# Refining a minibinder against a DUF6898 protein

The target, a DUF6898 domain-containing protein from a Rhodospirillaceae bacterium: MAGDEVQLEEVLFEFIPNGRFVKVIAVDPISRVEIAMVGDRAASIDTLERLAIQKLKYVIAKKRDMRRAGTDNLF

The starting design, an 86-residue minibinder: MDELAKKILDVNMVLTKFLMKEQNGASLEVLESIYEELAPKFEEVIEEFEKRAEEDEDLWDLVRIVKDQFEEVKDLYEEIKEEDND

The predicted pose of the binder on its target:
Amino acid sequence: MAGDEVQLEEVLFEFIPNGRFVKVIAVDPISRVEIAMVGDRAASIDTLERLAIQKLKYVIAKKRDMRRAGTDNLF
Amino acid sequence: MDELAKKILDVNMVLTKFLMKEQNGASLEVLESIYEELAPKFEEVIEEFEKRAEEDEDLWDLVRIVKDQFEEVKDLYEEIKEEDND
Repeated sequence: MAGDEVQLEEVLFEFIPNGRFVKVIAVDPISRVEIAMVGDRAASIDTLERLAIQKLKYVIAKKRDMRRAGTDNLF
Repeated sequence: MDELAKKILDVNMVLTKFLMKEQNGASLEVLESIYEELAPKFEEVIEEFEKRAEEDEDLWDLVRIVKDQFEEVKDLYEEIKEEDND
């Protein structure tokens, strides 16, 4: 039961603007998992961070759930 | 306002909904309903993004990211369907 939801304490973000788009990179330094997504540059930072964090949590959880998914992982 | 950028944000929101529902054990019926909305949105965004990248080579990195996201969710959905076929 413990640990079903991934807990993130310090996520490192990088925002790389490109015209009306932004590349959002989020890294969990503990698990070292990194994800990237493309966002709307006009969206609030909070919105972009929340979306990236959810993707990051999902990827980390998939890697931890070895019993169910083997070891695919990978968002 | 750039309509493509807004569509990309919308795709991200629907994708996030799909991932959260899957992780929380939603039924195949629920996941299928979301995926049927998500897949056409991805396809539209990717097609439009590729057209823009033909005129702006700096966008190909972004196109790659979006296409990779779509391939990953397609693979996930196929795995879910196989597991639920009991």

The site spans a strand surface of the target, including Asn18, Phe21, Lys23 and Val38, and a helical face bearing Leu51, Gln54, Lys55 and Tyr58. Target Arg20 and Asp40 lie at one end. The binder meets this surface mainly with its first and third helices.

All structures and binding effects here are computed rather than measured, so they may be mistaken. Each step makes one or more replacements in the incumbent, the best design so far, and is compared with it.

## 1. Val73Thr

Val73Thr leaves predicted binding about the same, and the incumbent stays. Neither side chain makes steady contact with the target from this spot on helix 3, so the new hydroxyl gains no partner across the interface.

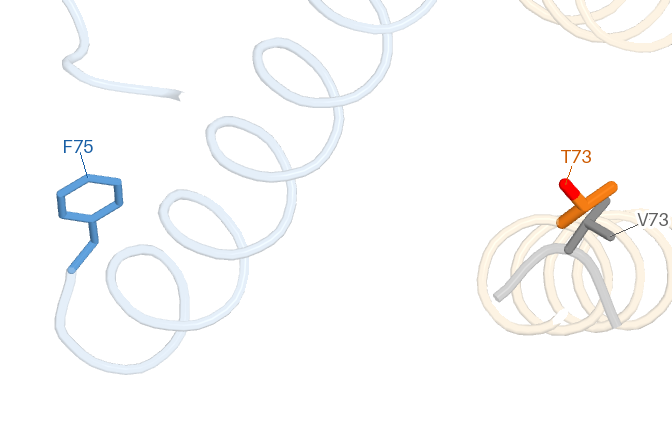
Val73Thr beside target Phe75, with the old side chain gray, the new one orange and target residues blue. Throughout, dashed lines are the polar contacts of just the one model drawn; the description keeps to bonds found in a majority of the models.

## 2. Asn24Gln

With Asn24Gln, predicted affinity holds level, so the replacement is dropped. The longer amide on helix 1 still finds no steady partner. Binder Asn12 picks up packing against target Met37, without evident benefit.

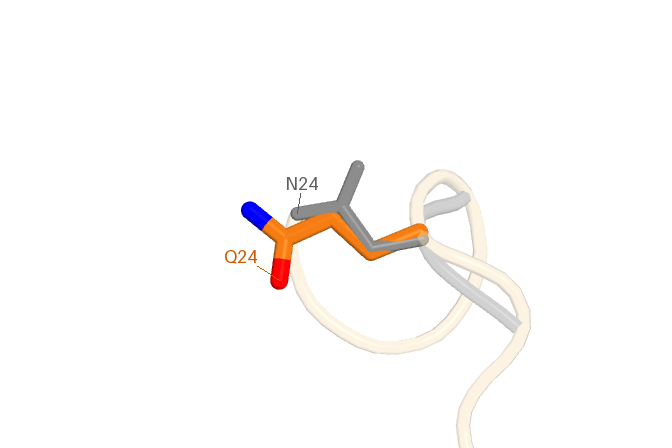
Asn24Gln, with no target residue near enough to be drawn.

## 3. Asp2Ala and Ile8Trp

This pair is predicted to bind far worse and is discarded. Ala2, in the opening loop, loses most of the aspartate's contact with target Arg20. On helix 1, Ile8 packs against target Phe21 and Val38; tryptophan keeps Val38 and hydrogen-bonds to its backbone, but gives up Phe21.

Binder Asn12 loses its own bond to that backbone, and binder Glu22 its bond to target Tyr58. The bulky indole may displace the helix, though the two replacements cannot be separated.

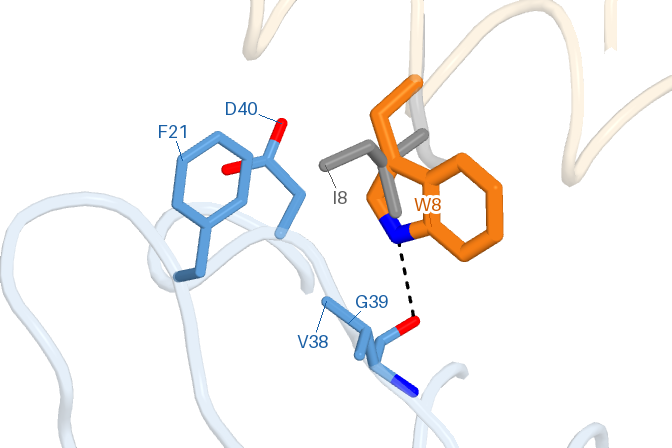
Ile8Trp among target Phe21, Val38, Gly39 and Asp40.

## 4. Ala5Leu, Leu62Phe and Glu72Asp

Predicted binding is weaker with these replacements, and none is kept. Leu5 meets the same target residues as alanine: Arg20, Phe21 and Asp40. Phe62, on helix 3, keeps the leucine's strand contacts and adds target Val22, while position 72 has no steady partner in either form.

Elsewhere, binder Asp2 loses target Arg20, and the backbone of binder Asp58 loses its hydrogen bond to target Asn18. Extra bulk at 5, 62 or both may push neighbours away.

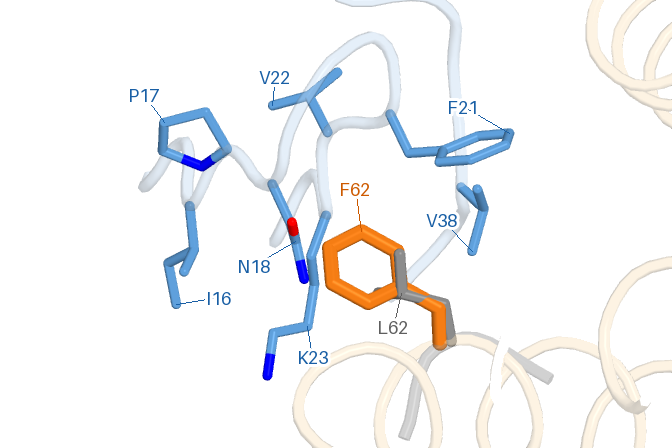
Leu62Phe with target residues including Asn18, Phe21, Val22, Lys23 and Val38.

## 5. Leu9His and Asp58Ser

Together, Leu9His and Asp58Ser are predicted to improve binding, giving a new incumbent. Leu9 packs against target Asp40 and Ala43, whereas histidine only grazes that area. At the start of helix 3, Ser58 keeps the backbone hydrogen bond to target Asn18 and adds another through its side chain.

Binder Ile8 gains target Gly39, and binder Asn12 gains Met37 and Leu51, while binder Glu22 and Gln23 leave target Tyr58. The serine's bond or a resettled helix 1 could explain the gain.

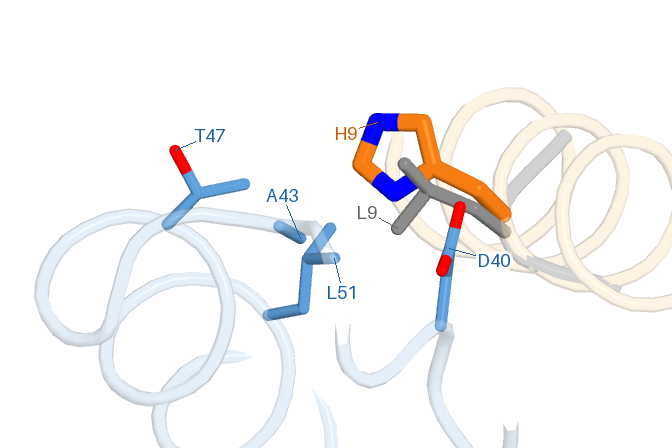
Leu9His near target Asp40, Ala43, Thr47 and Leu51.

## 6. Met20Thr and Leu76Ile

The design with Met20Thr and Leu76Ile is an equivalent predicted binder and is set aside. The short threonine hardly reaches target Gln54, which methionine packs against, while Ile76 takes over the leucine's contact with target Tyr58. Binder Glu22 and Gln23 return to that tyrosine, with no net gain.

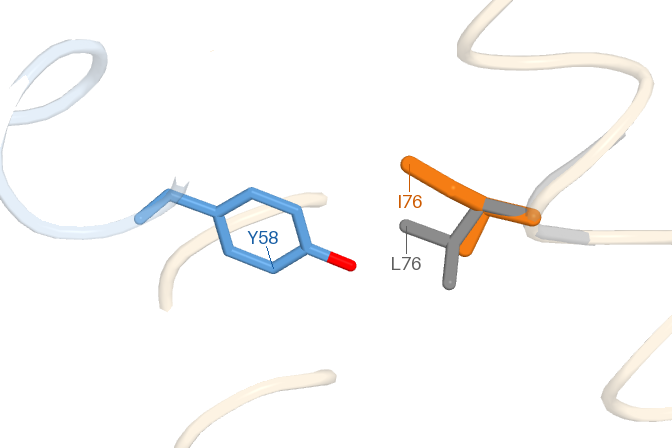
Leu76Ile against target Tyr58.

## 7. Ala5Leu and Glu79Val

Predicted affinity falls with Ala5Leu and Glu79Val, so the incumbent stands. Val79 gives up a faint contact with target Lys62. Leu5 again keeps the alanine's partners, and binder Asp2 again loses target Arg20; binder Ile8 and Asn12 also shed packing. The repetition casts suspicion on a bulky, nonpolar group at position 5, although it is never tested alone.

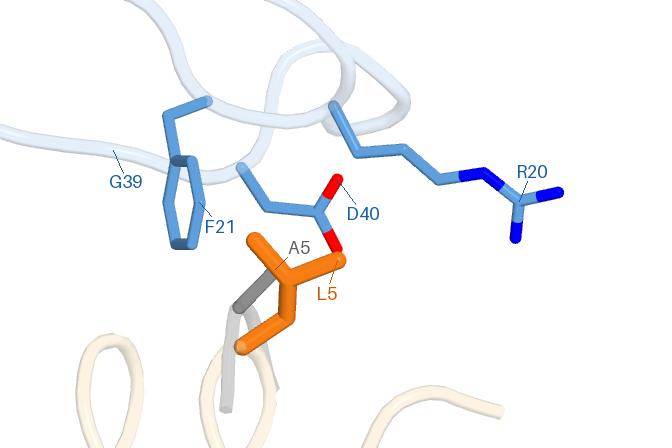
Ala5Leu beside target Arg20, Phe21, Gly39 and Asp40.

## 8. Thr16Ala

Thr16Ala makes little difference to predicted binding and is not adopted. Threonine on helix 1 packs against target Leu51 and Gln54, which alanine only brushes, and binder Met20 also loses Gln54. This packing seems to contribute little.

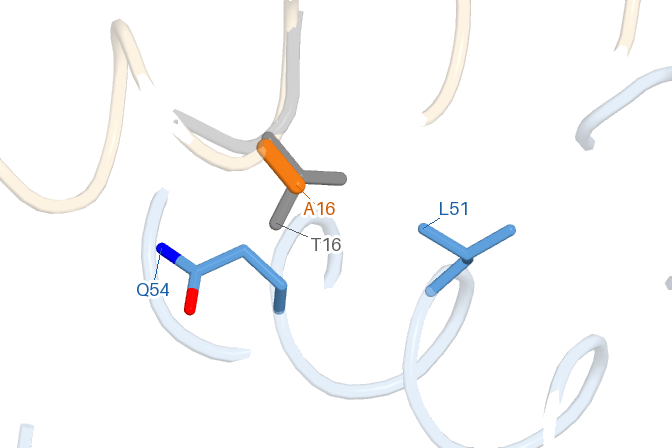
Thr16Ala opposite target Leu51 and Gln54.

## 9. Gln69Asp

Predicted binding is stronger with Gln69Asp, which joins the incumbent. The neutral glutamine on helix 3 scarcely touches target Lys55; aspartate forms a salt bridge with it and packs against target Phe75. One turn along, binder Glu72 now packs against and hydrogen-bonds to target Tyr58, and pairs with target Lys62.

Since the replacement comes alone, the credit is its own. The likely reason is that a negative charge suits this lysine-bearing face.

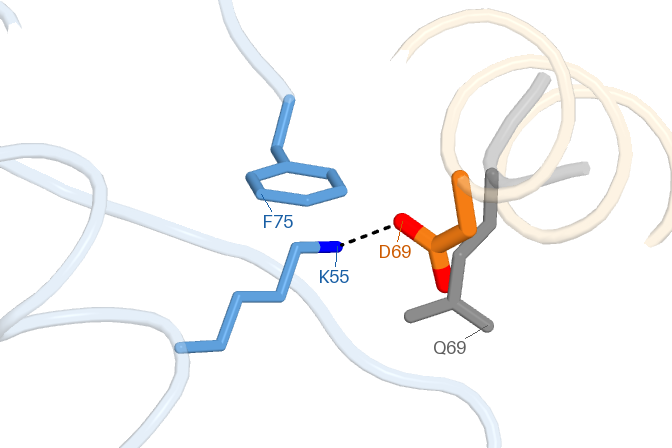
Gln69Asp with target Lys55 and Phe75.

## 10. Phe49Trp

Phe49Trp makes a much poorer predicted binder and is rejected. Both rings reach from helix 2 to target Phe21 and Val38, so the contacts do not explain the loss. The larger indole may fit badly between the binder's core and this hydrophobic patch.

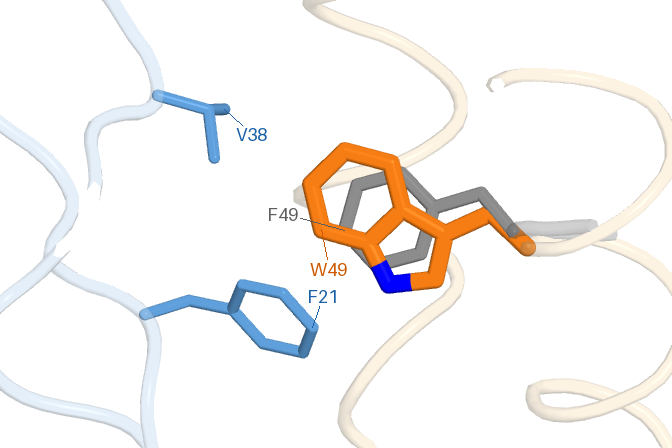
Phe49Trp facing target Phe21 and Val38.

## 11. Met1Ser, Met20Ile and Gln23Gly

Predicted affinity rises with this combination, and all three replacements are carried forward. Ser1, like methionine, only skims target Arg20. Ile20 preserves the packing on target Gln54, while Gly23 gives up the glutamine's hydrogen bond to that residue.

Binder Ser58 recovers its backbone bond to target Asn18, which had lapsed in the incumbent. The local contacts offer no clear explanation, and no single replacement can claim the gain.

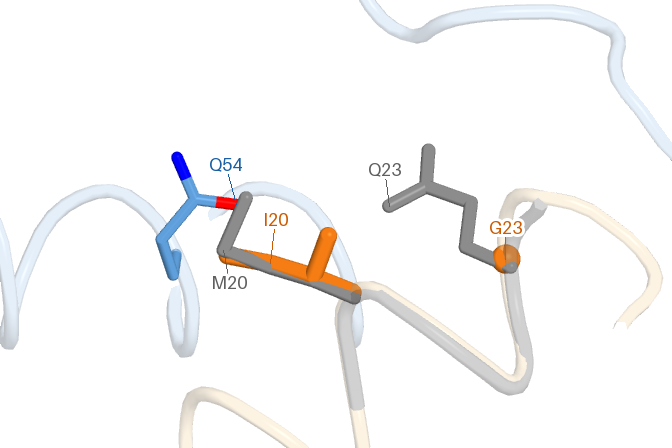
Met20Ile and Gln23Gly near target Gln54.

## 12. Val66Ile

Val66Ile is predicted to bind about as well as the incumbent, which remains. Either branched side chain packs from helix 3 against target Val38. The extra carbon finds no new partner, and binder Ser58 and Leu62 each lose a contact with target Asn18.

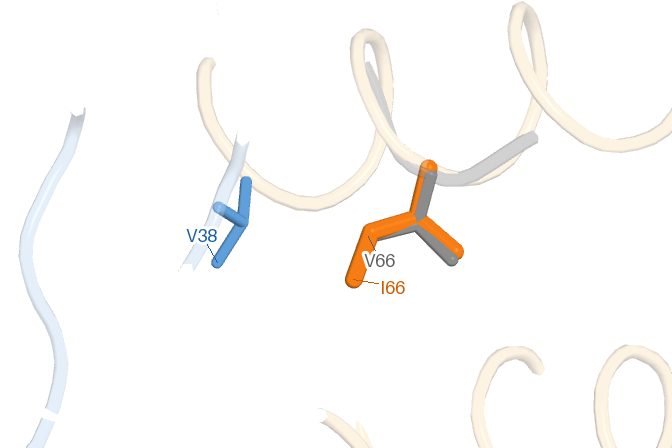
Val66Ile against target Val38.

## 13. Lys6Arg, Thr16Ser and Asn24Gln

Predicted binding is essentially unchanged by these helix 1 replacements, so they are left behind. Arg6 stays as marginal to target Asp40 as lysine, and Gln24 has no steady partner. Ser16 loosens the contact with target Leu51 and Gln54, as alanine does, while binder Asn12 packs against Leu51.

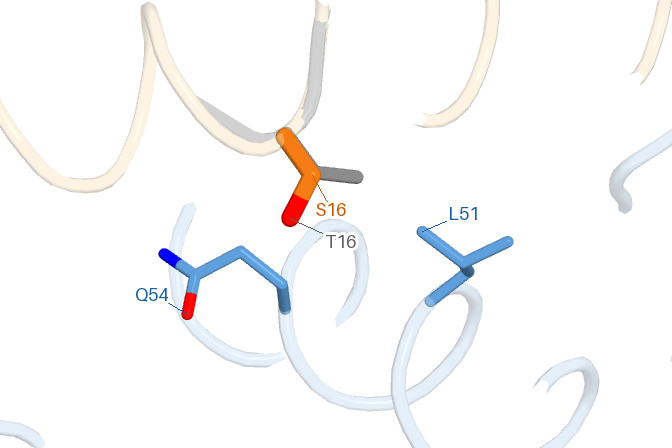
Thr16Ser opposite target Leu51 and Gln54.

## 14. Ala5Asn and Lys6Met

Ala5Asn with Lys6Met neither raises nor lowers predicted affinity appreciably, and the incumbent holds. Asn5 keeps the alanine's packing and hydrogen-bonds to target Asp40, which Met6 hardly touches. Binder Asp2 gains a salt bridge to target Arg20, but contacts with target Asn18 and Leu51 are lost, and binder Arg64 approaches the like-charged target Lys23.

Asparagine is close to leucine in size, so its polarity may be why position 5 accommodates it beside Asp40.

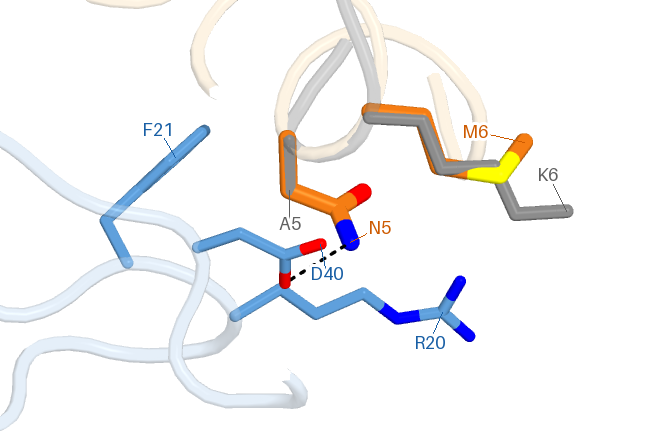
Ala5Asn and Lys6Met near target Arg20, Phe21 and Asp40.

## 15. Ser58Thr

Ser58Thr gives a comparable predicted binder and is not retained. Threonine also carries a hydroxyl and reproduces the serine's hydrogen bonding to target Asn18. Binder Leu62 slips off that asparagine at no apparent cost.

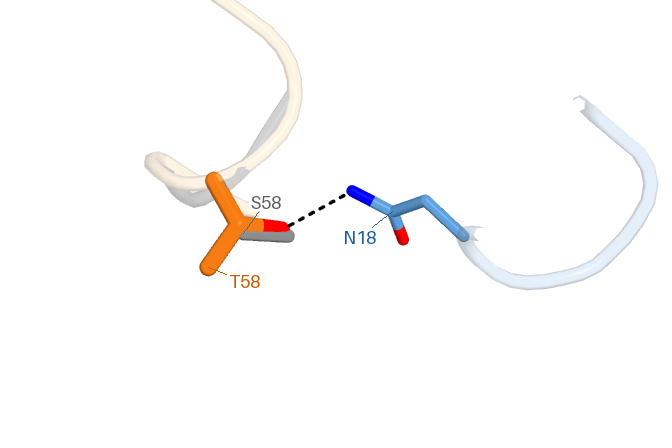
Ser58Thr beside target Asn18.

## 16. Ile8Val, Leu19Met and Leu59Thr

These replacements are predicted to impair binding and are discarded. Val8 keeps target Phe21 and Val38 and adds Gly39, while Met19 keeps target Tyr58 and adds Lys55. Thr59, on helix 3, abandons the leucine's packing against target Phe21 and merely grazes Asn18.

Binder Ala5, Met13 and Leu62 also lose contacts, though binder Glu22 gains a salt bridge to target Lys62. Thinner hydrophobic cover over Phe21 is a plausible cause, but no replacement is isolated.

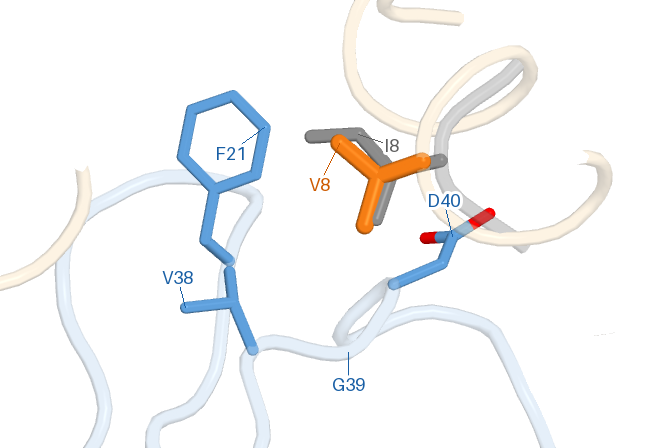
Ile8Val among target Phe21, Val38, Gly39 and Asp40.

## 17. Asp2Glu and Asp61Ser

With Asp2Glu and Asp61Ser, predicted binding stays level and the incumbent is unchanged. The longer Glu2 forms a salt bridge with target Arg20, while Ser61 forfeits the one with target Lys23. Binder Ser58 also loses its backbone bond to target Asn18. Gain and loss may cancel, or these interactions may each count for little.

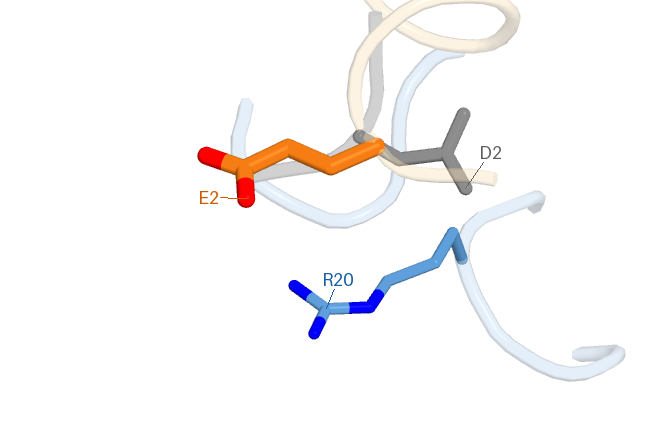
Asp2Glu beside target Arg20.

## 18. Met13Leu

Met13Leu has no clear effect on predicted affinity and is passed over. Methionine reaches from helix 1 to pack against target Leu51, while the shorter leucine makes only glancing contact. That packing appears dispensable.

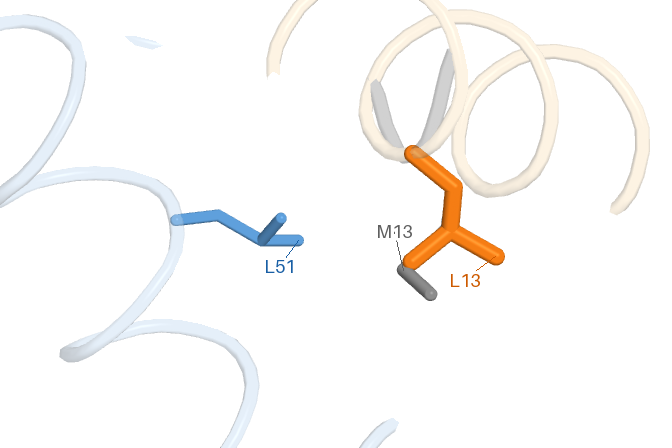
Met13Leu near target Leu51.

## What the predictions favor

The best design is the incumbent from step 11, carrying Met1Ser, Leu9His, Met20Ile, Gln23Gly, Asp58Ser and Gln69Asp. It is predicted to bind far better than the start, and its interface is modelled with confidence.

Its sequence: SDELAKKIHDVNMVLTKFLIKEGNGASLEVLESIYEELAPKFEEVIEEFEKRAEEDESLWDLVRIVKDDFEEVKDLYEEIKEEDND

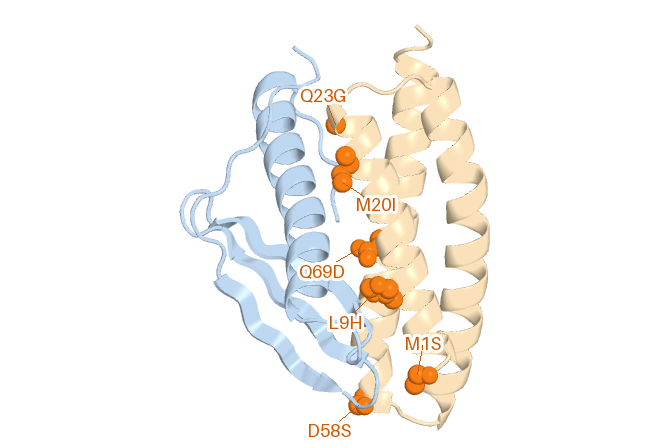
The whole final complex, with the target pale blue, the binder pale orange and side chains that differ from the start as orange spheres.

The predictions favor closely fitted hydrophobic cover over target Phe21 and Val38, supplied by binder Leu4, Ile8, Phe49, Leu59, Leu62, Ile65 and Val66. Binder Asn12 hydrogen-bonds to the backbone of target Val38, and binder Leu19 and Leu76 rest against target Tyr58.

Around this core, the clearest predicted gain comes from an aspartate at binder position 69, facing target Lys55, with binder Glu72 engaging Tyr58. A small hydroxyl side chain, serine or threonine, suits position 58 beside target Asn18. Position 5 accepts alanine or asparagine, and positions 13, 16, 24, 66 and 73 tolerate the modest changes tried.

Above all, the predictions argue against tryptophan at binder position 49. Tryptophan at 8, leucine at 5, phenylalanine at 62, and trimming Ile8 or Leu59 are also suspect, though each is seen only alongside other replacements.